# Substitutions in an antibody Fv against a DUF1844 protein

Target, a DUF1844 domain-containing protein from the Cyanobacteriota/Melainabacteria group: MRNDSDTNIAVPIAQDRLQGLEQELLAAETKYGLQSGEAGLALMALVEFLQTRPGNEERIKRLNERIDEIYEIYKAACEE

Starting antibody Fv: VH: QVQLQQSGAELMKPGASVKISCKATGYSITGHIMAWVKQRPGHGLEWIGEIRPSLDFLNYNEKFKGKATFTADTSSNTAYMQLSSLTSEDSAVYYCARLNTKKGALDYWGQGTTLTVSS VL: DIQMTQTTSSLSASLGDRVTISCRASQDISNKLNWYQQKPDGTVKLLIYYASSLQSGVPSRFSGSGSGTDYSLTISNLEQEDIATYFCQQQVSFRSTFGGGTKLEIK

Co-folded model of the target and the binder:
Amino acid sequence: MRNDSDTNIAVPIAQDRLQGLEQELLAAETKYGLQSGEAGLALMALVEFLQTRPGNEERIKRLNERIDEIYEIYKAACEE
Amino acid sequence: QVQLQQSGAELMKPGASVKISCKATGYSITGHIMAWVKQRPGHGLEWIGEIRPSLDFLNYNEKFKGKATFTADTSSNTAYMQLSSLTSEDSAVYYCARLNTKKGALDYWGQGTTLTVSS
Amino acid sequence: DIQMTQTTSSLSASLGDRVTISCRASQDISNKLNWYQQKPDGTVKLLIYYASSLQSGVPSRFSGSGSGTDYSLTISNLEQEDIATYFCQQQVSFRSTFGGGTKLEIK
Repeated sequence: MRNDSDTNIAVPIAQDRLQGLEQELLAAETKYGLQSGEAGLALMALVEFLQTRPGNEERIKRLNERIDEIYEIYKAACEE
Repeated sequence: QVQLQQSGAELMKPGASVKISCKATGYSITGHIMAWVKQRPGHGLEWIGEIRPSLDFLNYNEKFKGKATFTADTSSNTAYMQLSSLTSEDSAVYYCARLNTKKGALDYWGQGTTLTVSS
Repeated sequence: DIQMTQTTSSLSASLGDRVTISCRASQDISNKLNWYQQKPDGTVKLLIYYASSLQSGVPSRFSGSGSGTDYSLTISNLEQEDIATYFCQQQVSFRSTFGGGTKLEIK
């Protein structure tokens, strides 16, 4: 049951989706590591959801910076 | 010289599964990333996903989760994509392509494998 | 997902012409944009990577330009062998997408 909103809008079904995505990110980080490809994929799913909603621009920026860092690590481990 | 040789055309019935191979020569797939791409007439190119064998890392486009399965056999230097529960929507040309991570681009492509699923 | 749009699906031009094919991303992709050529027989090859870098073995009449959300492929001195469909692709991160393609015909 939702009860702690800072807005005059009731807690929407979208907040349950957000919580689920955050839990999947934590699970990926715990199982595979903070800088794993799996954490990167979970971060991308979270960003995709947040982009459909207003008011998340600064969080999206920080998450994208983290995704970029993970992707660079992922690429650097590739032989050429 | 880098070359990706794919398995031949397939004619399949709905509900079946098919496995498309992509044999690499001129480099080792273990240290690289292999992408898979679908092309239906009128739909352009769709990125299916990628496999990185050295990390056992699988990255699927959400649209293809449960449809496509990537594997690799490093001893034969061959990547595979299996498509399950085939429908007419799976009729397409399928490509494997190597991701060059320094360029950030698919620098070598297989010749394509035509899959026809007859209803 | 980052949407890649090629608004021109088909383009007709004469031998020797200079043609420009456009590609637009739904958000800034920081030049992580590639161009591919698909010949009528289905053969695909990389032309341009990182917006403007020419792949080895590709004729210098091909060039790429643009930044941010707007990118272009230019073919100067059009030749018969340039009959093909041209695709842009973003590779910003783990999820990649292609444009819808631009089919080039020579009249």

The target site comprised a helical stretch from Gly37 to Glu48, another from Ile67 to Ala77, and the acidic tail Cys78, Glu79 and Glu80. Numbering is sequential along each chain, rather than by an antibody convention. Every structure and outcome here was computed, not measured. Each variant was built on and compared with the template, the best design up to that point.

## Heavy-chain Phe57Tyr, light-chain Phe94Leu and Arg95Ala

Heavy-chain Phe57, in CDR-H2, lay against target Gly37, Glu38, Leu41 and Tyr74. In CDR-L3, light-chain Phe94 contacted target Gly37, Gly40, Leu41, Met44, Ile70, Tyr71 and Tyr74, while light-chain Arg95 grazed target Met44 and Glu48.

The variant was predicted to lower affinity sharply and was dropped. It could not be placed reliably on the target, and no single substitution could be blamed.

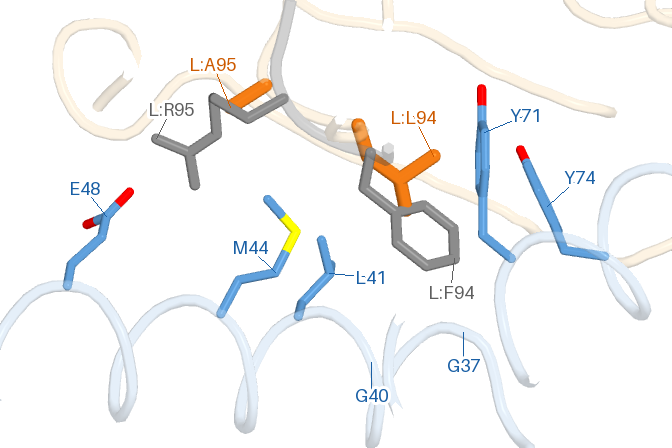
Light-chain Phe94Leu and Arg95Ala overlaid on the template pose near target Leu41, Met44, Glu48 and Tyr74, with old side chains gray, new ones orange and target residues blue. Only one of the repeated predictions is pictured each time, with dashes for its possible hydrogen bonds; the text goes by what most predictions agree on, which may be fewer bonds.

## Heavy-chain Gly31Tyr and Thr101Asn, light-chain Arg95Ile

Heavy-chain Gly31, in CDR-H1, shared a backbone hydrogen bond with target Glu79. Heavy-chain Thr101, in CDR-H3, rested on target Lys75 and Cys78, and light-chain Arg95 skirted target Met44 and Glu48.

Next to the template, this variant was predicted to bind far worse. It yielded no dependable complex, leaving the individual effects unresolved.

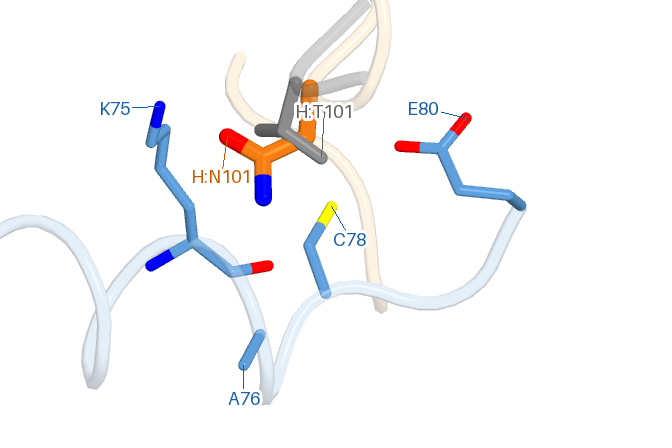
Heavy-chain Thr101Asn overlaid on the template pose beside target Lys75, Cys78 and Glu80.

## Heavy-chain His32Leu

Heavy-chain His32, in CDR-H1, lightly brushed target Cys78, Glu79 and Glu80.

According to the model, His32Leu greatly decreased binding, and no trustworthy pose emerged. Leucine offers no side-chain hydrogen bonds and probably suited this acidic tail poorly.

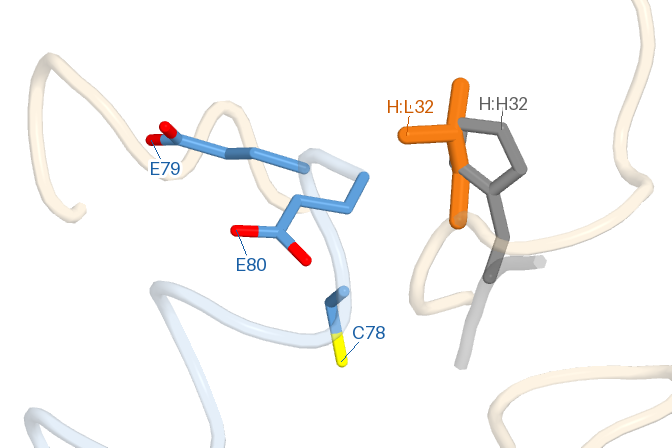
Heavy-chain His32Leu near target Cys78, Glu79 and Glu80.

## Light-chain Arg95Ile

Light-chain Arg95, at the margin of target Met44 and Glu48, was now replaced alone.

The computed comparison with the template came out far worse, without a credible pose. This substitution could therefore have accounted for the earlier triple variant that contained it. Despite its faint contact, arginine may have supplied useful positive charge near target Glu48.

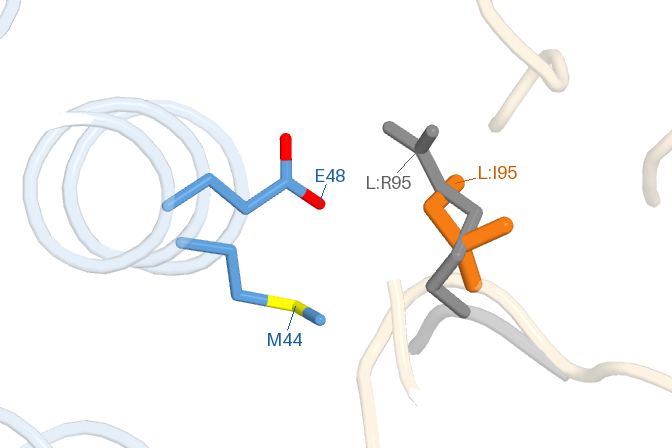
Light-chain Arg95Ile overlaid on the template pose beside target Met44 and Glu48.

## Light-chain Gln91Lys

Light-chain Gln91, in CDR-L3, made only glancing contact with target Tyr71.

Gln91Lys made the modelled antibody stickier toward the target, and the variant became the template. Lysine touched target Tyr71 just as lightly, so the contacts did not explain the gain. Added positive charge facing an acidic target was one possible cause.

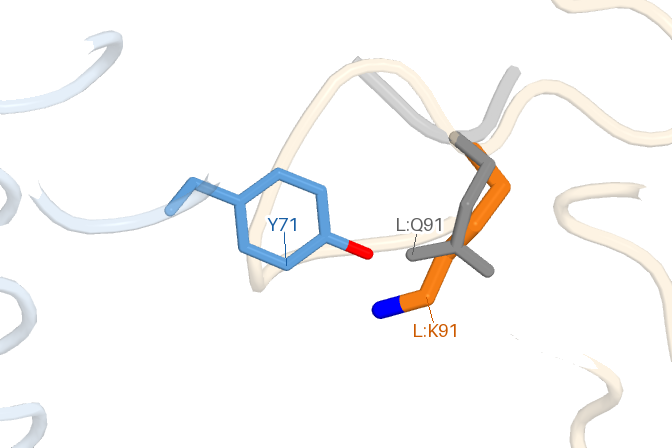
Light-chain Gln91Lys beside target Tyr71.

## Light-chain Phe94Ile

Light-chain Phe94 bridged both target helices, from Gly40, Leu41 and Met44 to Ile70, Tyr71 and Tyr74.

Phe94Ile appeared in the prediction to impair binding severely, and the Lys91 template stayed. No reliable arrangement was found. Isoleucine is hydrophobic too, but its shorter, branched shape probably could not fill the space of a flat ring.

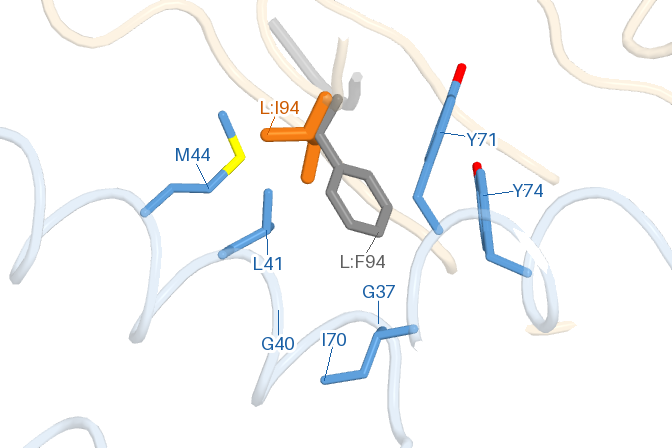
Light-chain Phe94Ile overlaid on the template pose among target Leu41, Met44, Ile70, Tyr71 and Tyr74.

## Heavy-chain Leu58Pro

Heavy-chain Leu58, in CDR-H2, scarcely reached target Leu41.

Leu58Pro was predicted to weaken affinity greatly, with the pose left uncertain. So small a contact hardly explained this. Proline restricts the backbone and lacks an amide hydrogen, so it may have displaced heavy-chain Phe57 and Asn59, which both leaned on target Leu41.

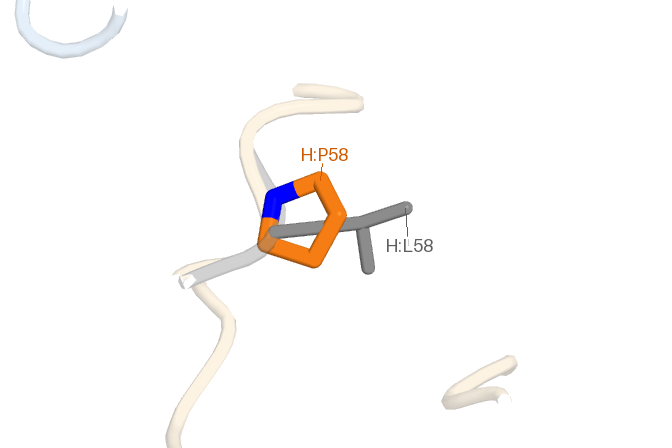
Heavy-chain Leu58Pro overlaid on the template pose, with no target residue near enough to draw.

## Light-chain Ser93Leu

Light-chain Ser93, in CDR-L3, was linked to target Tyr71 by a hydrogen bond involving the backbone.

Compared with the template, the variant was expected to bind worse and was set aside. Leucine kept that bond and added packing against target Met44, Ile67 and Tyr71. The contacts did not account for the decline: in this background, extra hydrophobic contact brought no predicted benefit.

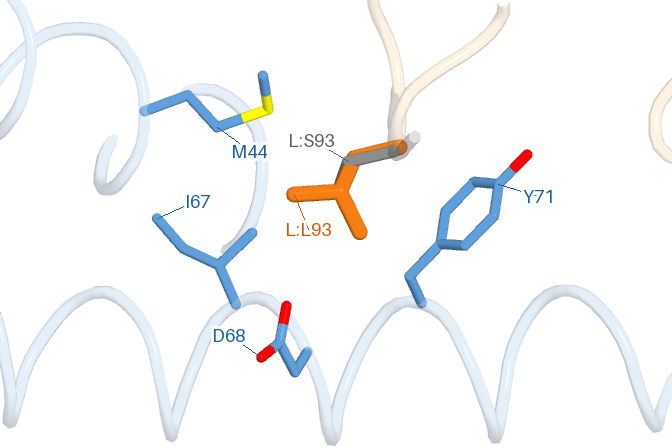
Light-chain Ser93Leu near target Met44, Ile67, Asp68 and Tyr71.

## Heavy-chain Ile33Phe

Heavy-chain Ile33, in CDR-H1, sat against target Tyr74 and Cys78.

The model indicated a large decrease in binding and gave no convincing complex. The longer, rigid ring may have crowded the end of the target helix, where compact isoleucine had fitted.

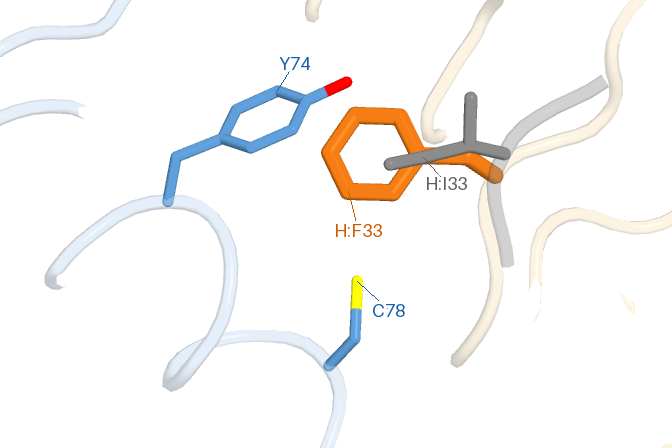
Heavy-chain Ile33Phe beside target Tyr74 and Cys78.

## Heavy-chain Phe57Leu

Heavy-chain Phe57 covered target Gly37, Glu38, Leu41 and Tyr74.

Against the template, predicted binding was much poorer, and the placement was unreliable. Glycine leaves a helix surface open to a flat ring, and leucine probably could not reproduce that fit at target Gly37 while also reaching Tyr74.

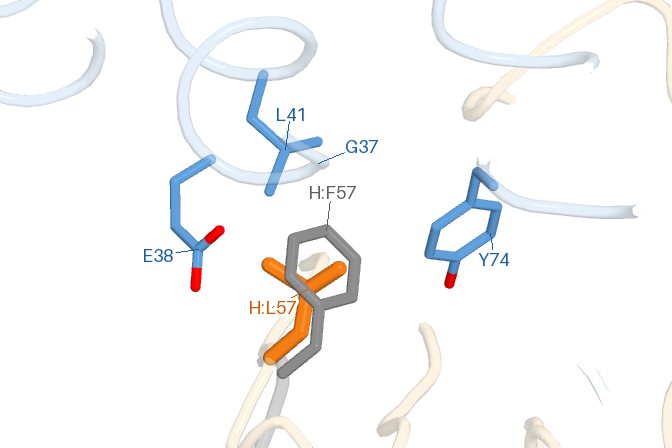
Heavy-chain Phe57Leu near target Gly37, Glu38, Leu41 and Tyr74.

## Light-chain Phe94Trp

Light-chain Phe94 occupied the groove lined by target Gly40, Met44, Ile70 and Tyr74.

Tryptophan left the modelled antibody far less sticky toward the target, with no well-defined pose. Aromatic character alone was evidently insufficient, and the fused rings may have been too broad for the groove.

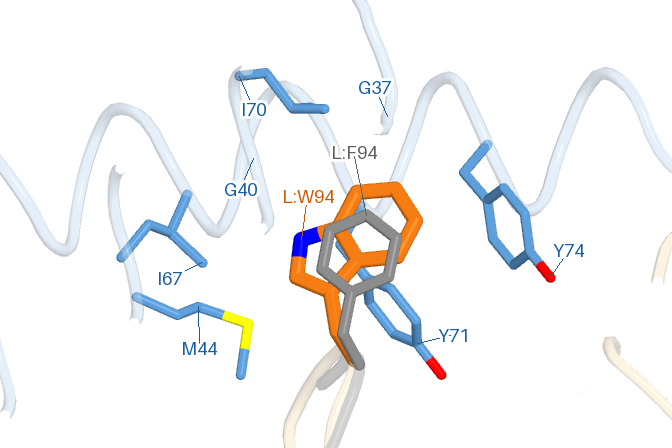
Light-chain Phe94Trp among target Gly40, Met44, Ile67, Ile70, Tyr71 and Tyr74.

## Heavy-chain Phe57Trp

The ring of heavy-chain Phe57 lay between target Gly37, Glu38, Leu41 and Tyr74.

Phe57Trp appeared to damage predicted binding badly, and the complex could not be modelled with confidence. Taken with leucine, this suggested a requirement for phenylalanine's particular size and shape. Tyrosine had been tried here only in combination, so its own effect remained unknown.

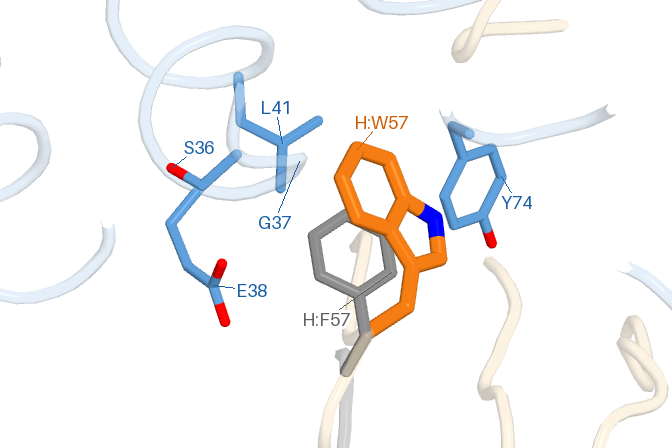
Heavy-chain Phe57Trp overlaid on the template pose near target Gly37, Glu38, Leu41 and Tyr74.

## Light-chain Phe94Tyr

Light-chain Phe94 met largely nonpolar surroundings, including target Leu41, Met44 and Ile70.

The variant was computed to have much lower affinity and lacked a dependable pose. Tyrosine adds only a hydroxyl, which may have found neither room nor a hydrogen-bond partner between the helices.

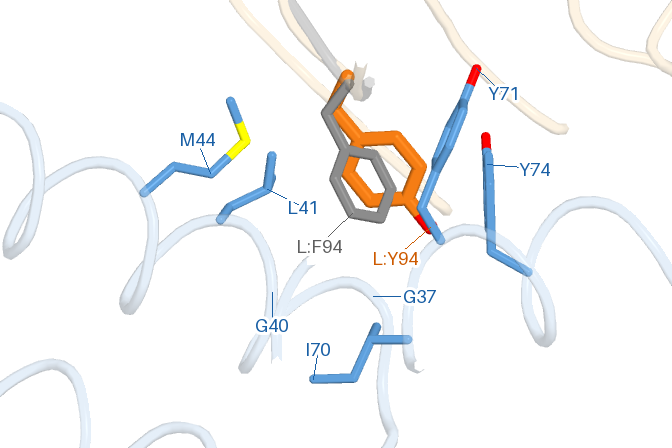
Light-chain Phe94Tyr overlaid on the template pose among target Leu41, Met44, Ile70, Tyr71 and Tyr74.

## Light-chain Phe94Ala

The light-chain Phe94 ring touched target Leu41 and Met44 on one helix and Tyr71 and Tyr74 on the other.

Relative to the template, Phe94Ala was predicted to bind far worse, with no credible placement. A methyl group probably left the groove mostly empty. Smaller, larger and more polar replacements had all fared poorly, consistent with a closely fitted pocket.

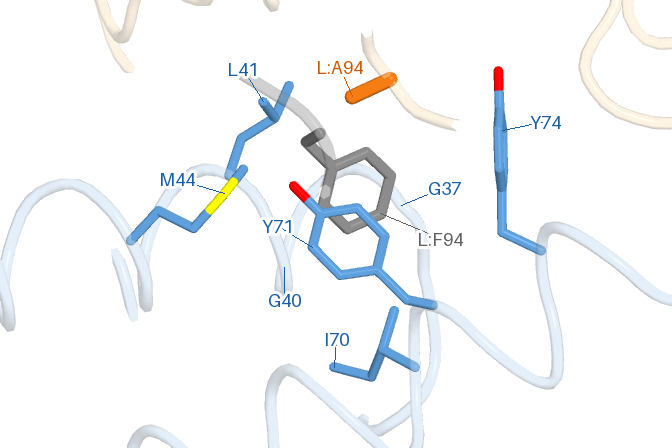
Light-chain Phe94Ala among target Leu41, Met44, Ile70, Tyr71 and Tyr74.

## Heavy-chain His32Arg and Arg52Leu, light-chain Ser93Leu

In the Lys91 template, heavy-chain His32 lay against target Glu79 and hydrogen-bonded to its backbone. Heavy-chain Arg52, in CDR-H2, contacted target Tyr74, Ala77 and Cys78, with hydrogen bonds to the backbones of Tyr74 and Ala77. Light-chain Ser93 had its backbone hydrogen bond with target Tyr71.

According to the model, the combination greatly increased binding, and it became the template. Heavy-chain Arg32 lay along target Glu79 and Glu80 and hydrogen-bonded to both backbones. Heavy-chain Leu52 lost the arginine's hydrogen bonds and its contact with target Ala77, but still rested on Tyr74 and Cys78. Light-chain Leu93 kept the backbone bond and again packed against target Met44, Ile67 and Tyr71, while light-chain Phe94 lost contact with target Gly37.

A long, positive side chain plausibly suited the acidic tail, and leucine the nonpolar surface beside it. Since Ser93Leu alone had been unfavorable, the gain probably depended on one or both heavy-chain substitutions, but no variant separated them.

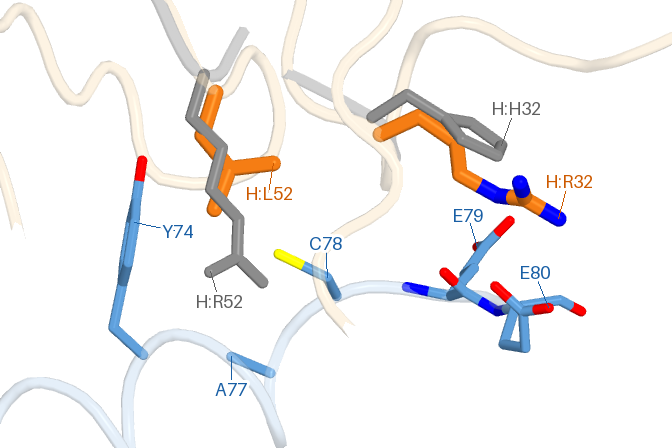
Heavy-chain Arg52Leu and His32Arg beside target Tyr74, Ala77, Cys78, Glu79 and Glu80.

## The resulting design

The best design carried heavy-chain His32Arg and Arg52Leu with light-chain Gln91Lys and Ser93Leu: VH: QVQLQQSGAELMKPGASVKISCKATGYSITGRIMAWVKQRPGHGLEWIGEILPSLDFLNYNEKFKGKATFTADTSSNTAYMQLSSLTSEDSAVYYCARLNTKKGALDYWGQGTTLTVSS VL: DIQMTQTTSSLSASLGDRVTISCRASQDISNKLNWYQQKPDGTVKLLIYYASSLQSGVPSRFSGSGSGTDYSLTISNLEQEDIATYFCQQKVLFRSTFGGGTKLEIK

It was predicted to bind far better than the starting Fv, although confidence in its interface was only moderate. In this model, light-chain Arg95 rested on target Met44 and formed a salt bridge with Glu48, and heavy-chain Lys102 contacted target Glu80. Light-chain Asp1 remained near the like charge of target Glu48, a possible repulsion that went untested.

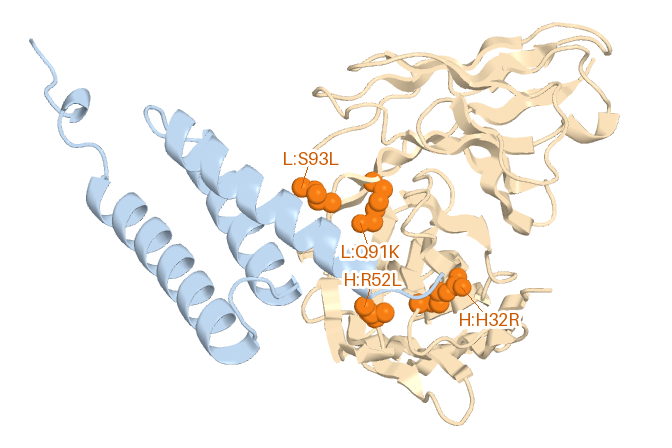
The whole final complex, with the target pale blue, the antibody pale orange and side chains that differ from the start as orange spheres.

## What the target wants from a binder

The predictions favored a closely fitted hydrophobic core: phenylalanine at light-chain 94 between the target helices, phenylalanine at heavy-chain 57 over target Gly37 and Leu41, and compact isoleucine at heavy-chain 33. All three met target Tyr74, which also hydrogen-bonded to heavy-chain Glu50.

Around that core, they favored positive or hydrogen-bonding side chains: arginine at light-chain 95 toward target Glu48, histidine or arginine at heavy-chain 32 toward the acidic tail, and lysine at light-chain 91 for unclear reasons. Heavy-chain Arg32, heavy-chain Leu52 and light-chain Leu93 were supported only as a set.

They argued against resizing the core side chains, adding a hydroxyl at light-chain 94, putting proline at heavy-chain 58, or making heavy-chain 32 or light-chain 95 aliphatic, however slight those residues' contacts looked.